# Editing an antibody against vitellogenin-1

A leucine on a loop near the end of the target sequence stands out in this site, with the starting antibody's first two heavy-chain binding loops meeting around it. The target is vitellogenin-1 (vit-1), a yolk protein precursor from Caenorhabditis elegans, and the binder is an antibody Fv. All structures and outcomes here are computed predictions, not measurements.

Target sequence: SVCKVQKNQIRTFDDVLYNTPLTTCYSLIAKDCSEEPTFAVLSKKTEKNSEEMIIKVIRGEQEIVAQLQNEEIRVKVDGKKILSEDYSAHQIERLGESDIVIELPEGEVRFDGYTIKTQLPSYSRKNQLCGLCGNNDDESTNEFYTSDNTETKDIEEFHRSYLLKNEECE

Starting design: VH: EVQLVQSGAEVKKPGSSVKVSCKASGGTFSNYAISWVRQAPGQGLEWMGVIIPIFGTANYAQKFQGRVTITADESTSTAYMELSSLRSEDTAVYYCARGKYRGSYFDYWGQGTLVTVSS VL: NFMLTQPHSVSESPGKTVTISCTRSSGSIASNYVQWYQQRPGSAPTTVIYEDNQRPSGVPDRFSGSIDSSSNSASLTISGLKTEDEADYYCQSYDSSTHGWVFGGGTKLTVL

Predicted complex (target, then binder):
């Protein structure tokens, strides 16, 4: 299954397409919401009216932050900038000109500054995923569950439940 | 302004547990790293563990593994540290501290919570 | 995992310069950033140096930090000492192999 975030739209793991105007505050894109979480993917816009994003991947005991700067992907692991020759030591692979792959325990995240693709096995974490990418439960109708696992047809309520507002953003 | 406000001082008997809270003001703390640090009387600072609340899994210093539990409640922006099987040497001031990411310096510290363990 | 060793105490007169060392026992001091915290009696620590040599807003420029790879140490230097600088000082560095923080043992600075 693949969840794709780009151009203020999300196509979920269950192939539901909707508009999601991300803000300069982080939003939870996808997370292992089991009793023993293994990953979380968060994203925010670099600026209010930009399609360019910053991604944060929490993976085990590491926090990886990536963004496009001066047409080049910049990667920090636990806040320390790493160079592309060191990416493989951190289970990160550089692809093409300006995109990367960040390994997950059972999948991967591909990011190029404008598009986030989270790829997981179709059977992985069924009904245990949460976030704007949905729960990966094979149901493509009315798949919006808020962060407290309440079903809603209100896309704005759904988005708000995964938005991490604070004084430093939007 | 960001503030970290901790629960008040506690007096505990050996063998019991203590749970100290740390409430963040000024917005959500869900994507920050919240660490716990203690300081016994006349001693130095000792890191105990860290949680990133949105992730939900804590990482602990080896010394405290098995006795400490660090949790977070995102809805109240409050982190907790629970230390079990208390001994007199656990008498200390317990601080929470915030970093913008795992591996960041601590940009804000709580005021500290004195826990006294006495028989 | 590694230890950070600091002198137990240092003292110096007002107006003079003091340097507090922080020596890493294994692995390179340059592997991760070093921070310095000041703690006055009865108070929580506050940051005076982060990321080796950066000062937070409000910290006077007479506080400076440096790294010396040849001695595998970091140093906090305080010039133009004032009586208000009398405090305990702790260095700190991140251990990527254990995913945790290490503090030095602390240094009591006395200003006579």
């Amino acid at each position: 299954s693949v969840c794709k975030v780009q151009k203020n739209q999300i196509r979920t793991f269950d192939d539901v397409l909707y508009n999601t105007p991300l803000t300069t505050c982080y939003s939870l894109i996808a997370k292992d919401c089991s009793e023993e979480p293994t990953f979380a993917v968060l994203s925010k816009k670099t600026e209010k009216n930009s399609e360019e994003m910053i991604i944060k991947v929490i993976r085990g005991e590491q926090e990886i932050v990536a963004q496009l700067q001066n047409e080049e992907i910049r990667v920090k692991v636990d806040g320390k900038k790493i160079l592309s020759e060191d990416y493989s030591a951190h289970q990160i692979e550089r692809l093409g000109e300006s995109d990367i792959v960040i390994e997950l325990p059972e999948g991967e995240v591909r990011f190029d500054g404008y598009t986030i693709k989270t790829q997981l096995p179709s059977y992985s974490r069924k009904n245990q995923l949460c976030g704007l990418c949905g729960n990966n439960d094979d149901e493509s109708t009315n798949e919006f569950y808020t962060s407290d696992n309440t079903e809603t047809k209100d896309i704005e309520e759904f988005h708000r439940s995964y938005l991490l507002k604070n004084e430093e953003c939007e | 302004e960001v503030q970290l406000v901790q629960s008040g001082a506690e007096v505990k008997k050996p063998g019991s547990s203590v749970k100290v809270s740390c409430k963040a003001s000024g917005g959500t703390f869900s994507n920050y790293a919240i660490s716990w640090v203690r300081q016994a009387p006349g001693q130095g600072l000792e890191w105990m563990g860290v949680i990133i609340p949105i992730f939900g899994t804590a990482n602990y210093a080896q010394k405290f593994q098995g006795r400490v539990t660090i949790t977070a409640d995102e809805s109240t922006s409050t982190a907790y540290m629970e230390l079990s099987s208390l001994r007199s040497e656990d008498t200390a001031v317990y601080y929470c501290a915030r970093g913008k990411y795992r591996g960041s310096y601590f940009d804000y510290w709580g005021q500290g919570t004195l826990v006294t363990v006495s028989s | 995992n590694f230890m950070l060793t600091q002198p137990h105490s240092v003292s110096e007169s007002p107006g003079k310069t003091v340097t507090i060392s922080c020596t890493r026992s294994s692995g390179s001091i340059a592997s991760n950033y070093v921070q310095w915290y000041q703690q006055r009696p009865g108070s929580a620590p506050t940051t005076v140096i982060y990321e080796d040599n950066q000062r937070p807003s409000g910290v006077p420029d007479r506080f400076s930090g440096s790294i010396d790879s040849s001695s595998n140490s970091a140093s906090l230097t305080i010039s133009g000492l004032k009586t208000e600088d009398e405090a305990d000082y702790y260095c700190q560095s991140y251990d990527s192999s254990t995913h945790g923080w290490v503090f030095g043992g602390g240094t009591k600075l006395t200003v006579l």

Numbering is sequential along each chain. Each trial is compared with the parent sequence, the best design so far.

## Trial 1: heavy-chain F55W

Problem: I only have budget for variants that improve binding. Does F55W qualify?

Solution: It doesn't; predicted binding falls sharply. In CDR-H2, Phe55 nestles against target Pro37, Thr38, Phe39, Ile58 and Gly60. With tryptophan, the antibody cannot be placed reliably, perhaps because the larger ring overfills this patch. Phe55 stays.

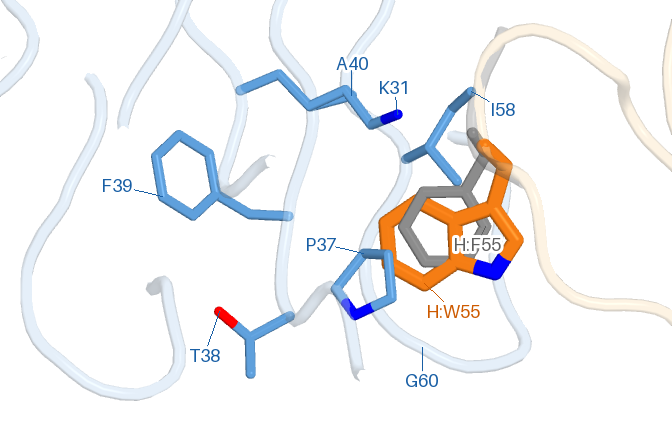
Heavy-chain F55W, old side chain gray and new orange, with target residues including Pro37, Phe39 and Ile58 in blue. Dashes in these pictures mark polar contacts in a single prediction; a bond that most other predictions lack is treated as absent in the text.

## Trial 2: heavy-chain T28P+Y108I

Problem: Which direction does binding move with this pair?

Solution: Downward, in the prediction. In CDR-H1, Thr28 touches target Leu164 and shares a backbone hydrogen bond with Lys165. Proline, which lacks a backbone NH, touches only target Asn166, and neighbouring heavy-chain Ser30 and Tyr32 lose contacts. Position 108 makes no lasting contact either way. Loop distortion is plausible, though the edits are not separated. Both are dropped.

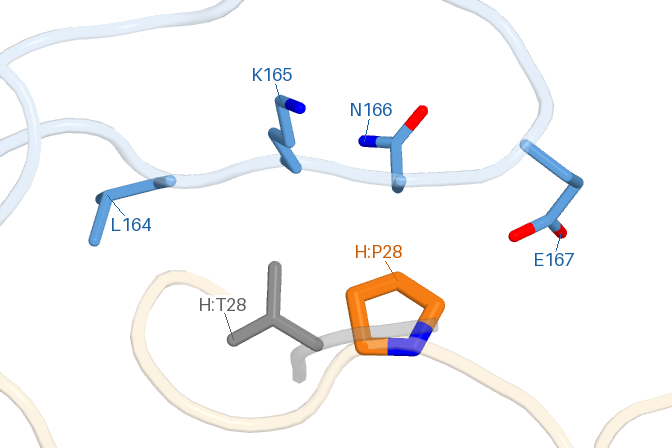
Heavy-chain T28P beside target Leu164, Lys165 and Asn166.

## Trial 3: light-chain G100W+W101Y

Problem: If we introduce these edits, should we expect the binder to improve?

Solution: No, expect no meaningful change. Neither CDR-L3 position holds a steady target contact before or after, and heavy-chain Phe55 loses touch with target Gly60. The parent sequence stands.

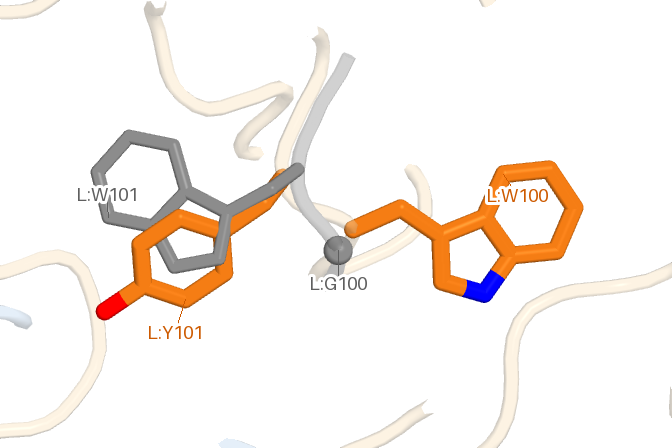
Light-chain G100W+W101Y, with no target residue close enough to draw.

## Trial 4: light-chain S31D+G100W+W101V

Problem: How do these substitutions alter the interaction?

Solution: The modelled interaction is probably diminished. In CDR-L1, the backbone of Ser31 hydrogen-bonds to target Lys80, whereas aspartate only grazes that lysine despite its opposite charge. Positions 100 and 101 remain off the target. The lost bond may matter, but no edit is isolated, and none is kept.

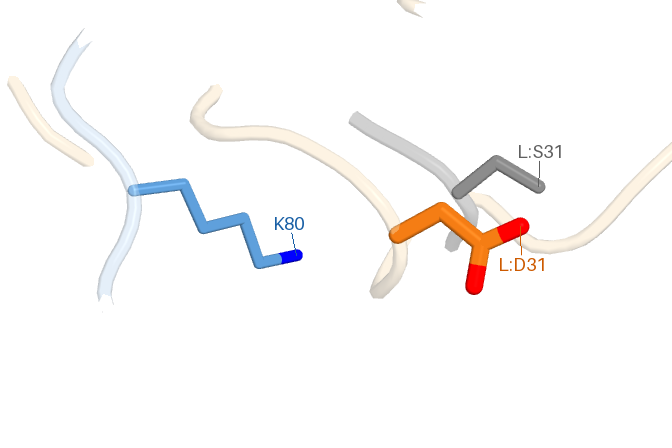
Light-chain S31D beside target Lys80.

## Trial 5: heavy-chain N31D

Problem: Could you help me understand how N31D affects recognition of the target?

Solution: Predicted recognition improves. In CDR-H1, Asn31 hydrogen-bonds through its backbone to target Lys56. Aspartate forms a salt bridge with that lysine and still rests against target Leu164, so adding charge without bulk seems to suit the spot. Heavy-chain Phe55 also gains a backbone hydrogen bond to target Lys31. N31D joins the parent sequence.

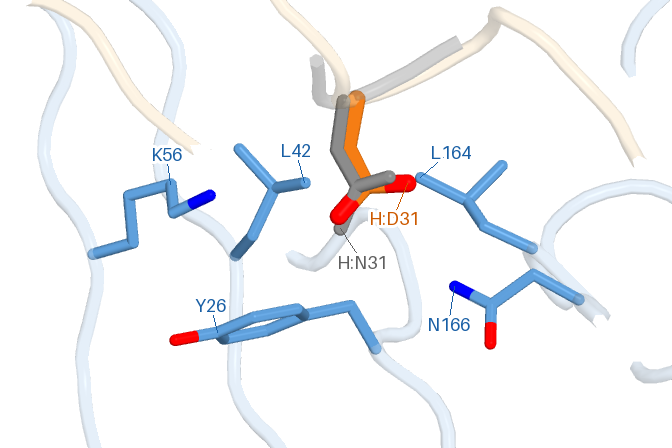
Heavy-chain N31D among target Tyr26, Lys56 and Leu164.

## Trial 6: heavy-chain Y105A

Problem: How would Y105A change the interaction with the target?

Solution: By prediction, it likely wouldn't. Neither side chain at this CDR-H3 position steadily touches the target. Heavy-chain Thr57 gains a hydrogen bond to target Pro37, while losses include the heavy-chain Asp31 salt bridge, which cautions against resting everything on that bridge. The edit is set aside.

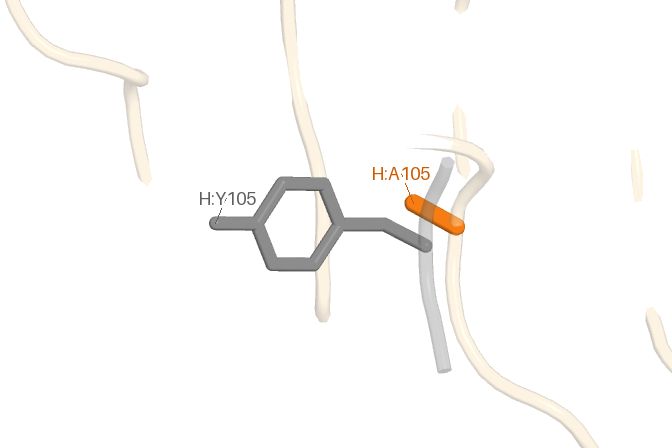
Heavy-chain Y105A, with no target residue within drawing range.

## Trial 7: heavy-chain V50G+G99T

Problem: My budget covers only improved binders. Does this pair qualify?

Solution: It doesn't; computed binding is flat. These positions, in CDR-H2 and CDR-H3, stay off the interface. Heavy-chain Ser30 gains hydrogen bonds to target Leu164 and Asn166, but packing against that leucine is lost, possibly an even trade. The parent sequence is unchanged.

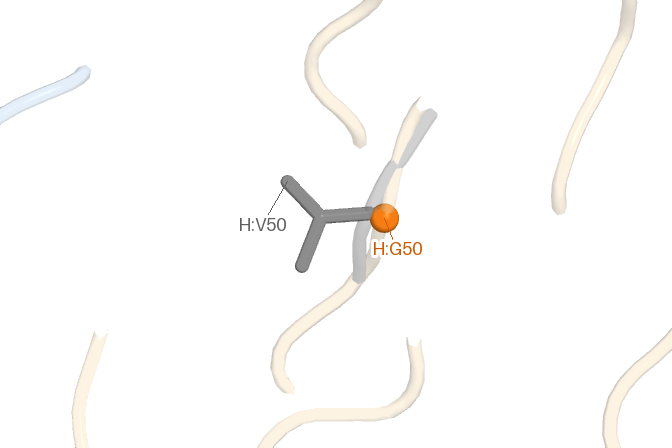
Heavy-chain V50G, with no target residue near enough to show.

## Trial 8: heavy-chain S30R+D31F, light-chain Y94N

Problem: Which way does binding move with these edits?

Solution: Steeply downward, in the prediction, with no trustworthy placement of the antibody. In the parent sequence, Ser30 and Asp31 touch target Leu164, Asp31 pairs with target Lys56, and Tyr94 of CDR-L3 leans on target Asp78. Crowding, lost negative charge or the missing tyrosine ring could each contribute. All are discarded.

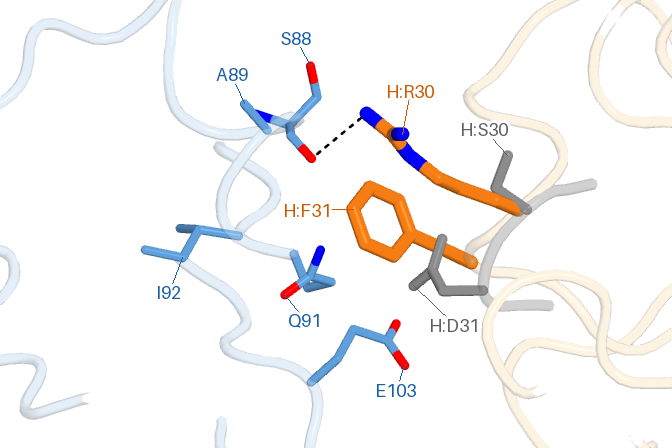
Heavy-chain S30R+D31F, with the old binder laid onto the new pose near target Ser88, Gln91 and Glu103.

## Trial 9: light-chain G100W

Problem: Should we expect G100W alone to improve the binder?

Solution: Yes, improvement is expected. Like glycine, the tryptophan has no stable target contact, so its effect is presumably indirect. Heavy-chain Ser30 gains hydrogen bonds to target Leu164 and Asn166, and heavy-chain Asp31 shifts its packing from target Leu164 to Tyr26. Those bonds also appear in trial 7, so contacts do not fully explain the gain. G100W is carried forward.

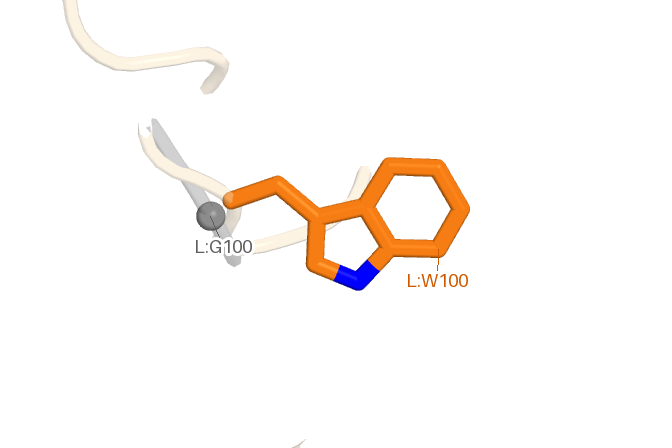
Light-chain G100W, with no target residue close enough to appear.

## Trial 10: heavy-chain S30E+F55Y+R98H, light-chain H99Y

Problem: How does this set alter the interaction?

Solution: The predicted interaction is greatly diminished, and no reliable complex emerges. Each replaced residue has a target partner: Ser30 bonds to Leu164 and Asn166, Phe55 covers the Phe39 patch, Arg98 pairs with Glu167, and His99 bonds to the Glu61 backbone. The cause cannot be singled out, and the parent sequence stays.

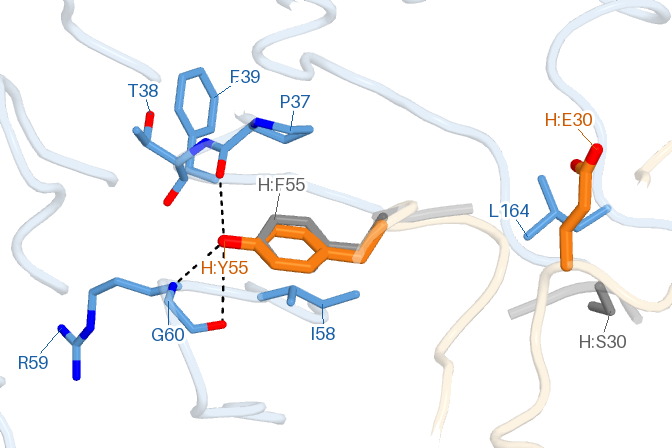
Heavy-chain S30E+F55Y with target Pro37, Phe39, Ile58 and Leu164.

## Trial 11: heavy-chain N59R+Y101L+G103R, light-chain N32D+H99N

Problem: What do these edits do to recognition of the target?

Solution: Predicted recognition suffers badly. Arg59 and Arg103 form salt bridges with target Glu61 and Asp78. However, Leu101 loses the tyrosine's contact with target Gly79, Asn99 loses the hydrogen bond to target Glu61, and Asp32 merely brushes target Lys80, as asparagine does. CDR-H1 also loses its bonds to the target backbone at Leu164 and Lys165. The new charge pairs apparently cannot compensate, and nothing is kept.

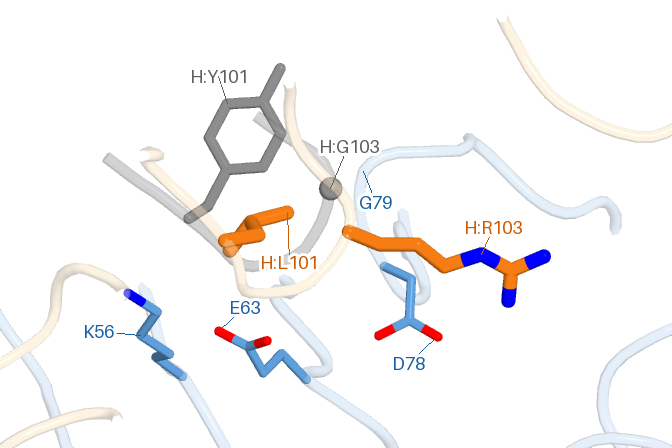
Heavy-chain Y101L+G103R near target Glu63, Asp78 and Gly79.

## Trial 12: heavy-chain D31N+V50I, light-chain W101V

Problem: How would this combination change the interaction?

Solution: It is predicted to weaken it greatly. Asn31 offers target Lys56 a hydrogen bond in place of the salt bridge, while positions 50 and 101 remain out of contact. Heavy-chain Ser30 loses its hydrogen bonds, and heavy-chain Asp107 approaches the like-charged target Glu168. Trial 5 makes D31N a suspect, though its companions may contribute. All are dropped.

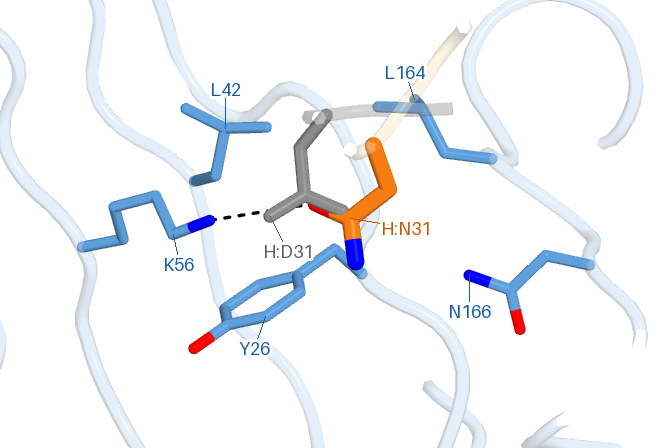
Heavy-chain D31N among target Tyr26, Lys56 and Leu164.

## Trial 13: heavy-chain D31N+V50G, light-chain W101V

Problem: I can only fund variants that improve binding. Does this one qualify?

Solution: It doesn't; computed binding drops steeply, and the antibody's placement becomes uncertain. Of the replaced residues, only Asp31 steadily touches the target, at Tyr26 and Lys56. Losing its charge is again a plausible contributor. The parent sequence stands.

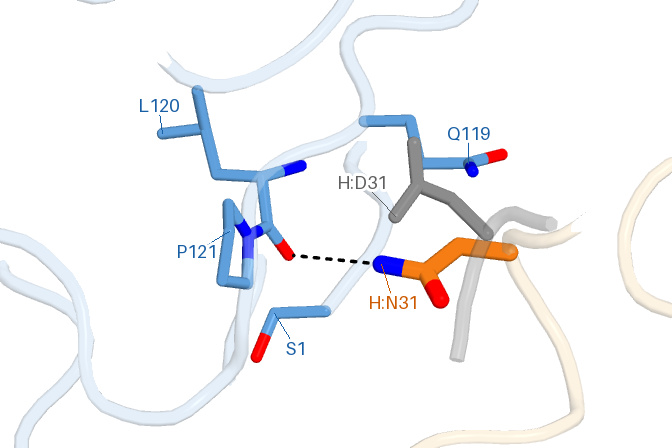
Heavy-chain D31N, with the old binder laid onto the new pose near target Gln119, Leu120 and Pro121.

## Trial 14: heavy-chain V50G+G99T+Y105A+Y108I, light-chain W101V

Problem: Which direction does binding move with this set?

Solution: Upward, in the prediction. None of the new side chains holds a target contact, and the old Tyr108 only skims target Glu167. In CDR-H3, Tyr101 now reaches target Val65 and Gly103 gains a backbone hydrogen bond with target Asp78, while Arg102 loses packing against target Gln62 and Glu63. The loop may be settling differently, but no single edit can take the credit. All are kept.

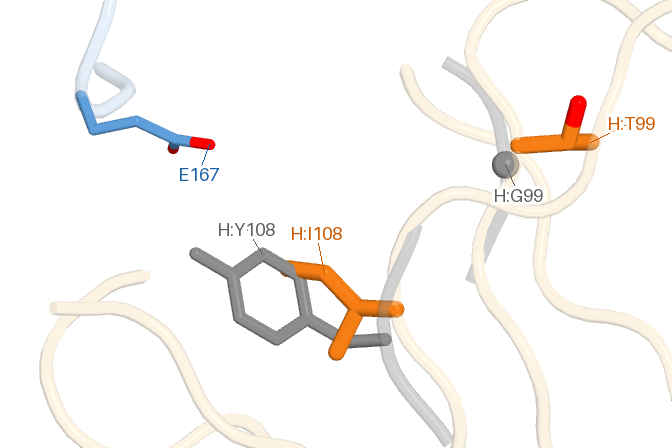
Heavy-chain G99T+Y108I with target Glu167.

## The resulting design

The best design comes from trial 14 and is predicted to bind far better than the start. It carries heavy-chain N31D+V50G+G99T+Y105A+Y108I and light-chain G100W+W101V.

Final design: VH: EVQLVQSGAEVKKPGSSVKVSCKASGGTFSDYAISWVRQAPGQGLEWMGGIIPIFGTANYAQKFQGRVTITADESTSTAYMELSSLRSEDTAVYYCARTKYRGSAFDIWGQGTLVTVSS VL: NFMLTQPHSVSESPGKTVTISCTRSSGSIASNYVQWYQQRPGSAPTTVIYEDNQRPSGVPDRFSGSIDSSSNSASLTISGLKTEDEADYYCQSYDSSTHWVVFGGGTKLTVL

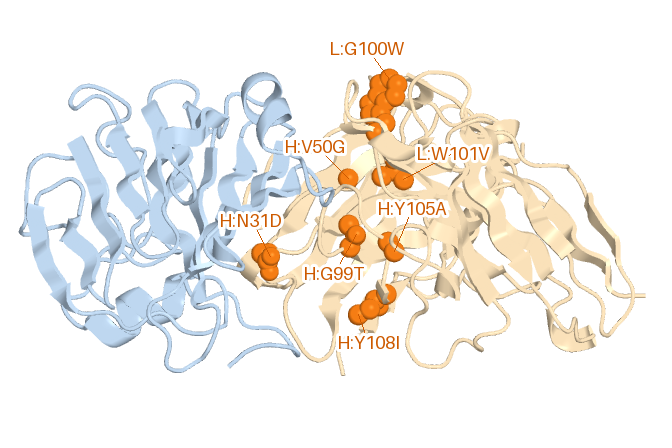
The final complex, target pale blue and binder pale orange, with side chains that differ from the start as orange spheres.

## What this target wants

On the heavy chain, the predictions favor a hydrophobic CDR-H2, with Ile52, Ile54 and Phe55 against target Leu28, Phe39, Ile58 and Leu164. In CDR-H1 they favor aspartate at 31, facing target Lys56, and small polar Thr28 and Ser30 bonding to the target's Leu164 loop.

Heavy-chain Arg98 pairs with target Glu167, while heavy-chain Tyr101, Arg102 and Gly103 join light-chain Tyr94 and His99 around target Glu61, Val65 and Asp78, supplying packing and hydrogen bonds. Positions away from the target also matter, notably light-chain Trp100, though their predicted benefit depends on the accompanying edits.

The predictions argue against enlarging heavy-chain Phe55, neutralizing heavy-chain Asp31, or replacing several contact residues at once, even when new salt bridges result.